# Reading an antibody interface on a DUF4242 protein

The target is a DUF4242 domain-containing protein from Desulfobulbaceae, and the sequence here may be a single domain of it.

Target sequence: MAEEKIRFLPYEQAAELVAAIQEEEDIDNPDRHILTVYNHEDRAICWFDFDEVMHDAGITGMSEASRQTVTDYVLHRIPDWVQGK

The binder is an antibody Fv, numbered sequentially along each chain.

Starting design: VH: DVQLQESGPSLVKPSQTLSLTCSVTGDSITNRIWSWIRKFPGNRLEYMGYVHYSGRAYYNPSLKSRISITRDTSKNQYYLDLNSVTTEDTATYYCANLGGSYWGQGTLVTVSA VL: DIVLTQSPATLSVTPGNSVSLSCRASQSIYLFLHWYQQKSHESPRLLIKAASTLVSGIPSRFSGSGSGTDFTLSINSVETEDFGMYFCQQTFNLPFTFGGGTKLEIK

In silico complex, binder last:
Amino acid sequence: MAEEKIRFLPYEQAAELVAAIQEEEDIDNPDRHILTVYNHEDRAICWFDFDEVMHDAGITGMSEASRQTVTDYVLHRIPDWVQGK
Amino acid sequence: DVQLQESGPSLVKPSQTLSLTCSVTGDSITNRIWSWIRKFPGNRLEYMGYVHYSGRAYYNPSLKSRISITRDTSKNQYYLDLNSVTTEDTATYYCANLGGSYWGQGTLVTVSA
Amino acid sequence: DIVLTQSPATLSVTPGNSVSLSCRASQSIYLFLHWYQQKSHESPRLLIKAASTLVSGIPSRFSGSGSGTDFTLSINSVETEDFGMYFCQQTFNLPFTFGGGTKLEIK
């Protein structure tokens, strides 16, 4: 059987589900920064490696414009399995 | 039925540290993100910061040199310490969760000589 | 810091009429905009999350709309218990900020 791909929520659903996206330190590795995605119930429903997002989005540093790009990147890549959390 | 209750002094002298406790019942503080918010005279609200359920805190940059938010999971409490207060820190202080569904009653703290 | 500008500062209304309250952000905050009510001597009460999602237990006469920079809280057929302060809040970027508020008062 072919391995099933990760599916993402439609953007509109992701935008309503997510209450905040916060740059935080990884609990297990404080030198690694992550982008933690919180729902409206304060639950961390998923996370992204900060450096990987910056690299994939072509960003070299956080600014007003790059924060918009990061937000768009994250909101288009919320896995659909988060709805069972 | 999550409930939050602020406690601490109602009067603090300038240059002292304002210390408040938020007691949480009905949920473990390790399950949510907990915040301190204050309302100044004149109805201006200011978000002060939050404590992550790992115990790390993230602060409003305007308060960064003076603020500490900590917790004690065994008491199911989290705390605000605000150093070197002035009369401009007079406000009603609220504890709340990040999502904003649960708030304490608020406690008025007056900073006066 | 992201500035949220609420207008009008005060809105006088006769119960039974409908009103709209404005919140404008200094930059796009997507849907990271939430509405609170605060009556005298009470804690803030969350009404609307994510610009338009009504919180469970909040009367259906409350609704929210908008995205990006321009947001509206609407109250259809205002009731006497609705008078008080209304605040918008953004959670797009730390520090999270609040608007200056709109006071809804009886005409």
């Amino acid at each position: 059987m072919a391995e099933e791909k990760i599916r993402f929520l439609p953007y509109e659903q992701a935008a309503e589900l997510v209450a905040a996206i916060q740059e935080e330190e990884d609990i297990d590795n404080p030198d690694r920064h992550i982008l933690t995605v919180y729902n409206h119930e304060d639950r961390a429903i998923c996370w992204f490696d900060f450096d990987e997002v910056m690299h994939d989005a072509g960003i070299t540093g956080m600014s007003e414009a790059s924060r918009q790009t990061v937000t768009d990147y994250v909101l288009h890549r919320i896995p659909d399995w988060v709805q069972g959390k | 039925d999550v409930q939050l209750q602020e406690s601490g002094p109602s009067l603090v002298k300038p240059s002292q540290t304002l210390s408040l406790t938020c007691s949480v019942t009905g949920d473990s503080i390790t399950n949510r993100i907990w915040s301190w918010i204050r309302k100044f005279p004149g109805n201006r609200l200011e978000y002060m910061g939050y404590v992550h359920y790992s115990g790390r805190a993230y602060y409003n940059p305007s308060l960064k040199s003076r603020i500490s938010i900590t917790r004690d999971t065994s008491k199911n409490q989290y705390y605000l310490d605000l150093n070197s207060v002035t009369t401009e820190d007079t406000a009603t202080y609220y504890c709340a969760n990040l999502g904003g569904s649960y708030w304490g009653q608020g406690t008025l703290v007056t900073v006066s000589a | 810091d992201i500035v949220l500008t609420q207008s009008p500062a005060t809105l006088s209304v006769t119960p039974g009429n409908s009103v709209s309250l404005s919140c404008r952000a200094s930059q796009s905050i997507y849907l990271f905009l939430h509405w609170y009510q605060q009556k005298s001597h009470e804690s803030p009460r969350l009404l609307i999350k994510a610009a338009s999602t009504l919180v469970s237990g909040i009367p259906s006469r409350f609704s929210g709309s908008g995205s990006g920079t321009d947001f509206t809280l609407s109250i259809n057929s205002v009731e006497t218990e609705d008078f008080g302060m209304y605040f918008c809040q953004q959670t797009f970027n730390l520090p999270f900020t609040f608007g200056g508020g709109t006071k809804l008062e009886i005409k």

The target site spans helical residues between Y11 and E16 and between E64 and L75, strands carrying A19 to E25 and Y38, and loop residues V18, I27 and N39 to D42.

All structures and binding changes here are computed by a model, not measured. Each design is compared with the parent sequence, meaning the best one so far. Binder residues are marked heavy or light.

## Heavy Y58I/light Y30N

Q: How is heavy Y58I/light Y30N predicted to fare against the parent sequence?

A: It fares worse. Heavy Y58 lies against target E24 and hydrogen-bonds to the E25 backbone, while isoleucine makes no lasting contact. Light Y30 covers target Q68, T71 and D72, hydrogen-bonding to Q68 and D72. Asparagine bonds to target Y11 and D72 but loses the packing. Either missing ring could explain the decline, and the starting sequence stays.

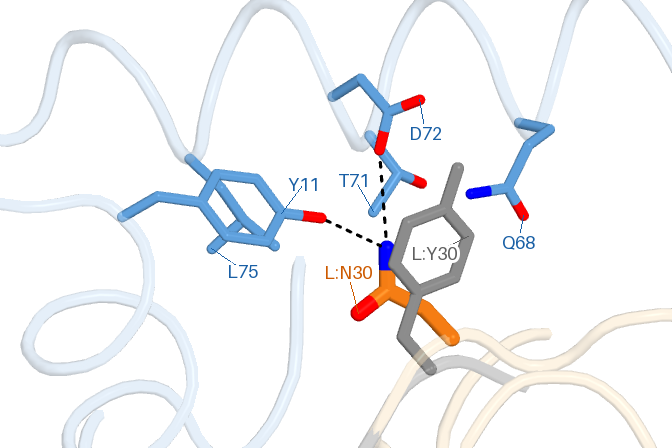
Light Y30N near target Q68, T71 and D72, with the old side chain gray, the new one orange and target residues blue. These views use one predicted model apiece and draw its polar contacts as dashes; the text counts only contacts that most of the models share.

## Light Y30D/A50G

Q: Is predicted binding better after light Y30D/A50G, or not?

A: No, it is far worse. Aspartate replaces the tyrosine's contacts with a negative charge close to target D72, which probably repels it. Light A50 rests on target E16, whereas glycine only grazes target H40. Neither mutation is kept.

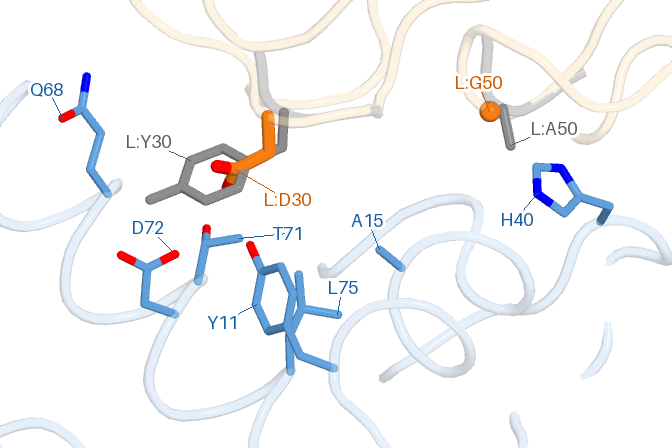
Light Y30D/A50G near target A15, H40, Q68 and D72.

## Light Y30S

Q: Is the light Y30S design predicted to bind more strongly?

A: No, it appears to bind far more weakly, and the model cannot place it with confidence. Serine keeps a hydroxyl but lacks the reach and flat surface that tyrosine lays over target Q68, T71 and D72. As a lone mutation, it suggests that the ring itself matters. Tyrosine stays.

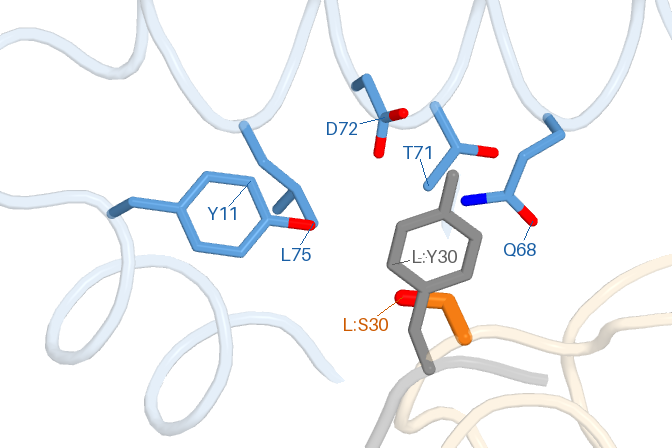
Light Y30S near target Q68, T71 and D72.

## Heavy R56K/light T53K

Q: Relative to the parent sequence, is heavy R56K/light T53K modelled as tighter or looser?

A: Tighter. In CDR-H2, lysine preserves arginine's salt bridge to target E25, although the hydrogen bonds to the target's E25 and D26 backbone go. In CDR-L2, light T53 has no stable contact, but lysine reaches target E16. Long, positive side chains plausibly suit both acidic spots, though their contributions cannot be separated. This becomes the parent sequence.

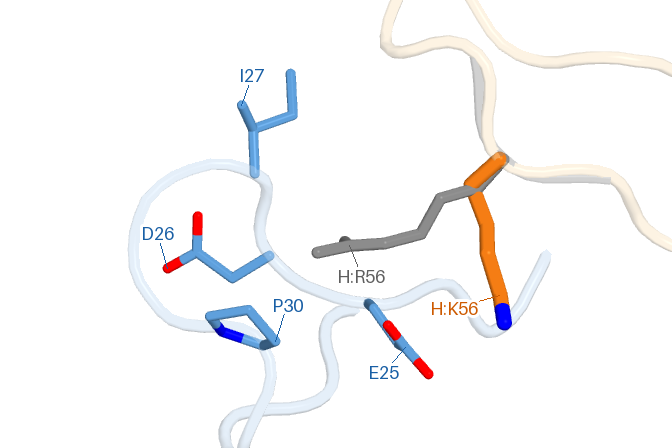
Heavy R56K near target E25, D26 and I27.

## Heavy I33H

Q: How does heavy I33H compare with the parent sequence in the model?

A: It fares far worse, with no reliable bound arrangement. Heavy I33, in CDR-H1, nestles against target Y38 and D42. Histidine is flatter and more polar, and may fit poorly where a branched hydrocarbon meets the target's ring. Isoleucine stays.

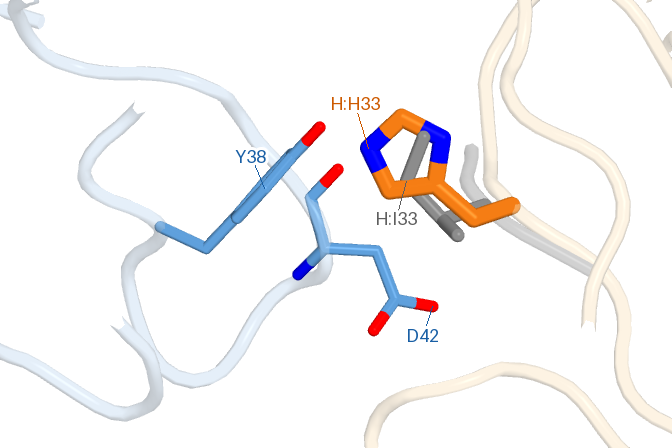
Heavy I33H near target Y38 and D42.

## Heavy N97Q

Q: Does heavy N97Q improve computed binding, or not?

A: No, it is much worse, and the complex is uncertain. Heavy N97, in CDR-H3, sits against target D42 and hydrogen-bonds to it. Glutamine offers the same amide one carbon farther out, so the bond probably depends on exact reach. Asparagine stays.

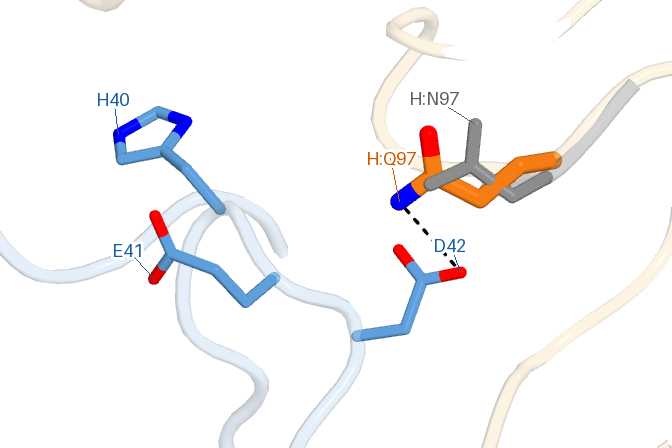
Heavy N97Q near target H40, E41 and D42.

## Heavy Y50W/L98I

Q: Is heavy Y50W/L98I expected to strengthen binding?

A: No, binding appears far weaker, with no dependable placement. In the parent sequence, heavy Y50 hydrogen-bonds to target Q22 and E24, and heavy L98 leans on target Y38. Tryptophan adds bulk and removes the hydroxyl, while isoleucine branches nearer the backbone. Either could spoil the fit, and both are dropped.

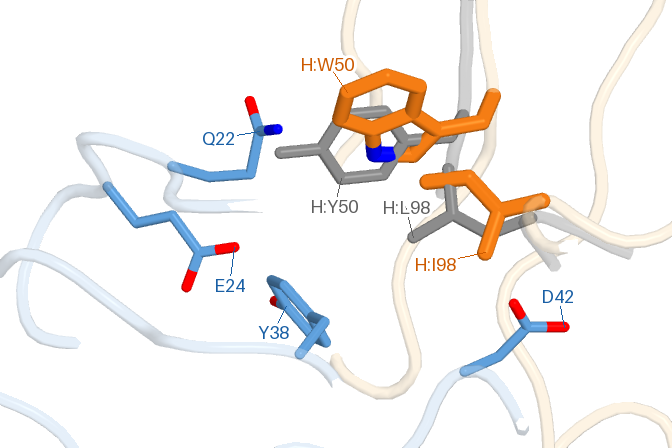
Heavy Y50W/L98I near target Q22, E24, Y38 and D42.

## Heavy Y50F/light S52L

Q: Is heavy Y50F/light S52L predicted to be a tighter or a looser binder?

A: Much looser, and its position on the target is unresolved. Phenylalanine lacks the hydroxyl that bonds to target Q22 and E24. Light S52 only brushes target E16, so the hydroxyl is the likelier loss, although a greasy leucine near that acid may also hurt. The parent sequence stands.

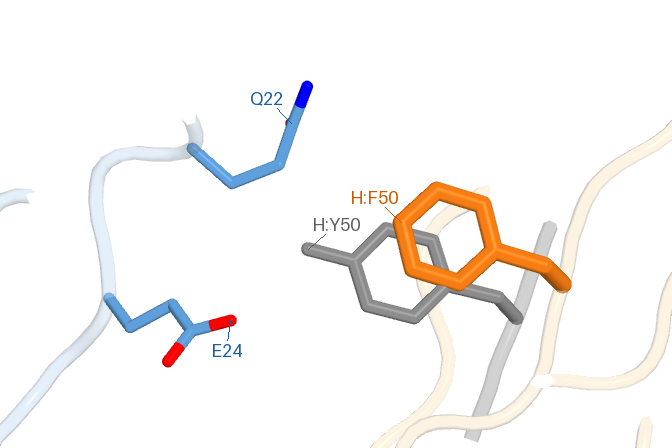
Heavy Y50F near target Q22 and E24.

## Heavy Y50A/N97T

Q: How is heavy Y50A/N97T expected to fare?

A: Far worse, again without a trustworthy complex. Alanine cannot hydrogen-bond to target Q22 or E24 through its side chain, and threonine may be too short to replace the amide at target D42. Every heavy Y50 replacement so far removes the hydroxyl, but each comes with another mutation, so its role remains an inference. Neither change is kept.

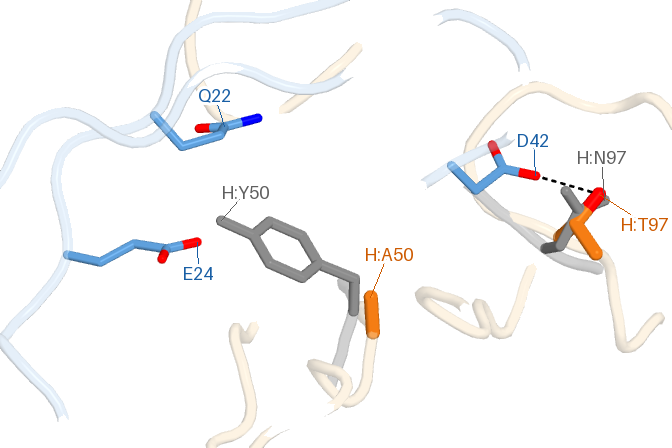
Heavy Y50A/N97T near target Q22, E24 and D42.

## Light F32Y/L94I

Q: Is modelled binding better after light F32Y/L94I, or not?

A: No, it is far worse. Light F32, in CDR-L1, fills a largely nonpolar patch of target V18, A19, A20, I21 and T71. Tyrosine gains a hydrogen bond to the target's A15 backbone but packs only against V18 and A19, suggesting that the hydroxyl displaces the ring. Light residue 94 skims target Q22 before and after. Both mutations are dropped.

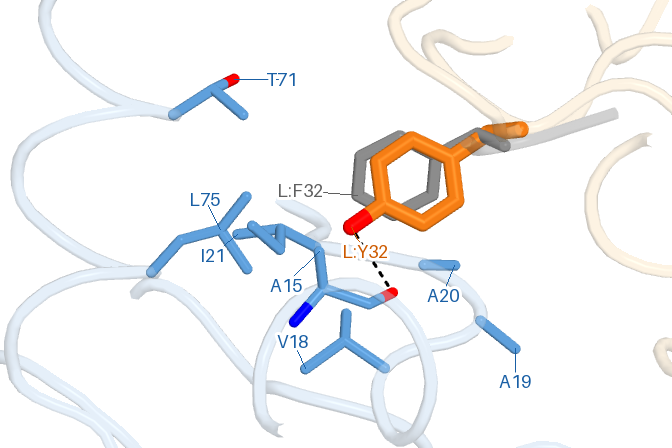
Light F32Y near target A15, V18, A19, A20, I21 and T71.

## Heavy Y58W/light F32Y

Q: Is heavy Y58W/light F32Y predicted to bind more strongly?

A: No, it appears far weaker, and no convincing complex emerges. Tyrosine may again sit badly in the nonpolar patch. Tryptophan may also disturb the contacts heavy Y58 makes with target E24 and the E25 backbone, but this pairing cannot show that. The parent sequence is unchanged.

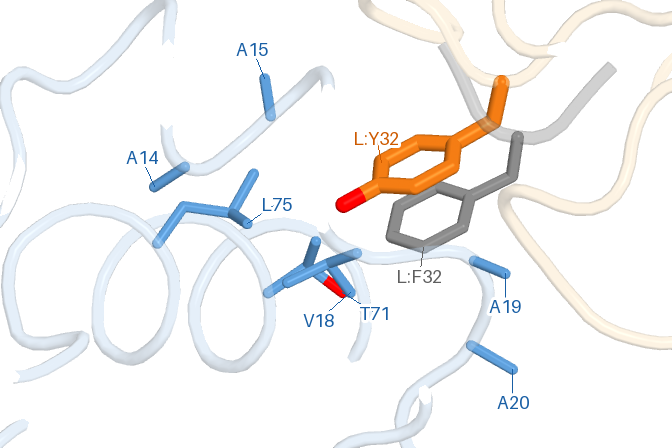
Light F32Y near target V18, A19, A20 and T71.

## Heavy G99M/light N93D

Q: Is heavy G99M/light N93D computed to bind more tightly or more loosely?

A: More tightly. Methionine keeps the backbone hydrogen bond from heavy G99 to target D42 and adds packing against target A19 and H40, apparently filling vacant space. In CDR-L3, light N93 hardly meets target R67, whereas aspartate lies against it and forms a salt bridge. Either or both may drive the gain.

Elsewhere, the heavy L98 backbone gains a bond to target D42, heavy R32 loses its salt bridge there, and light A50 and K53 leave target E16. This becomes the parent sequence.

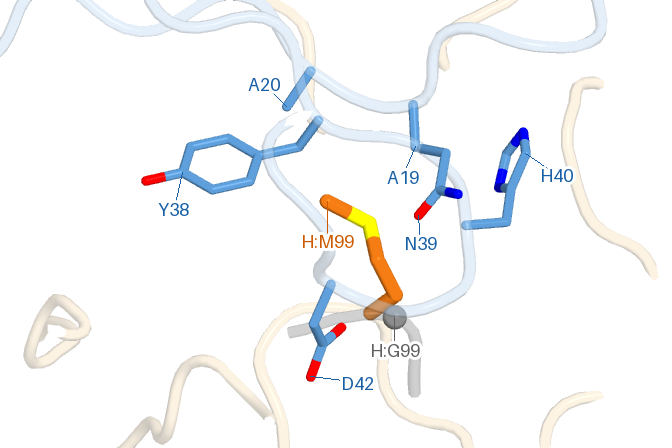
Heavy G99M near target A19, H40 and D42.

## Heavy R32P

Q: How does heavy R32P fare in the predictions?

A: It fares better. Heavy R32 hydrogen-bonds to the target's E41 backbone and touches D42, while proline makes no consistent contact. Heavy I33, H52 and Y53 also lose interactions, so the contacts do not explain the gain. Proline might stiffen CDR-H1 in a useful shape, but that is conjecture. The mutation joins the parent sequence.

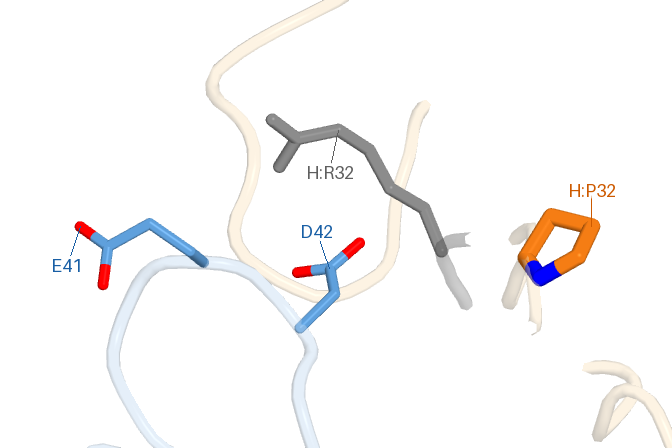
Heavy R32P near target E41 and D42.

## Heavy I33V/light F96I

Q: Is predicted binding better with heavy I33V/light F96I, or not?

A: No, it is much worse. Heavy I33 presses on target Y38, which the shorter valine scarcely reaches. Light F96 rests against target Q22, but isoleucine loses that contact. Light L94 moves against target Q22, and heavy Y50 no longer bonds to it. Both smaller side chains probably leave gaps, and neither is kept.

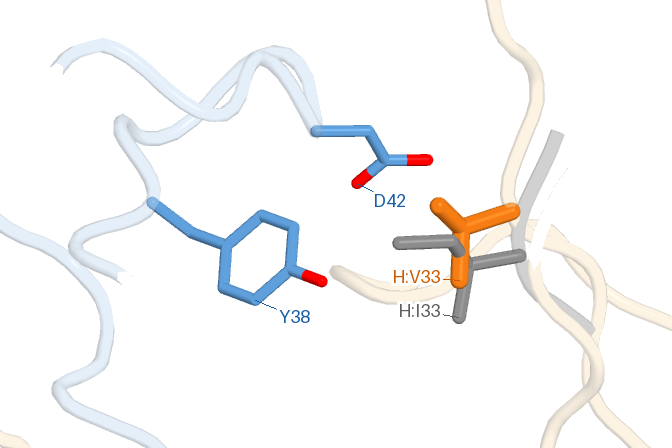
Heavy I33V near target Y38 and D42.

## Light F32E

Q: Is light F32E expected to bind the target more strongly?

A: No, it appears far weaker, and its placement is uncertain. Glutamate would bring a charge to the patch formed by target V18 to I21 and T71. Together with the tyrosine designs, this suggests that the patch favors a wholly nonpolar ring. Phenylalanine stays.

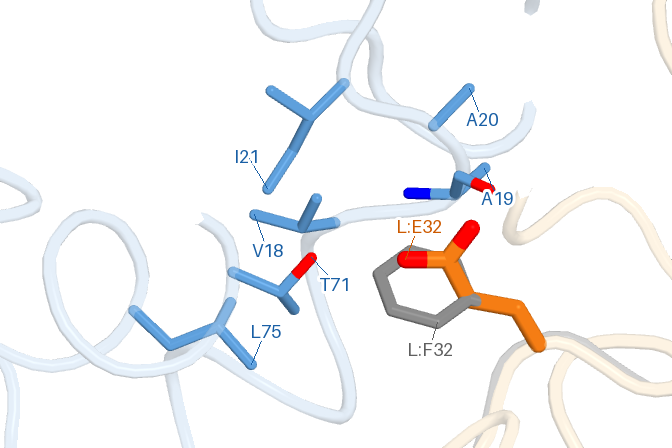
Light F32E near target V18, A19, A20, I21 and T71.

## What the target wants

The best design carries heavy R32P/R56K/G99M and light T53K/N93D. It is predicted to bind far better than the start, with a confidently modelled interface.

Final design: VH: DVQLQESGPSLVKPSQTLSLTCSVTGDSITNPIWSWIRKFPGNRLEYMGYVHYSGKAYYNPSLKSRISITRDTSKNQYYLDLNSVTTEDTATYYCANLMGSYWGQGTLVTVSA VL: DIVLTQSPATLSVTPGNSVSLSCRASQSIYLFLHWYQQKSHESPRLLIKAASKLVSGIPSRFSGSGSGTDFTLSINSVETEDFGMYFCQQTFDLPFTFGGGTKLEIK

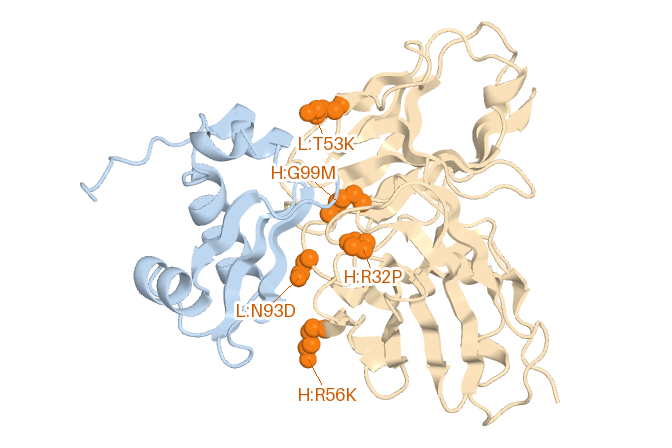
The whole final complex, with the target pale blue, the binder pale orange and side chains that differ from the start as orange spheres.

The predictions favor keeping the aromatic contacts: phenylalanine at light 32 on target V18 to I21, and tyrosine at light 30 on target Q68 and T71. Heavy Y50 and Y58 and light F96, along target Q22 to E25, also seem worth keeping, though they change only in pairs. Around target Y38 and D42, close fit appears to matter, favoring isoleucine at heavy 33 and asparagine at heavy 97.

Paired gains support lysine at heavy 56 opposite target E25, aspartate at light 93 opposite target R67, and methionine at heavy 99 against target A19 and H40. Light K53 is carried along, although its contact does not last. Proline at heavy 32 helps for reasons the contacts leave open.

The predictions argue against a negative charge beside target D72, polar groups in the patch under light F32, and shrinking or reshaping side chains that already fit.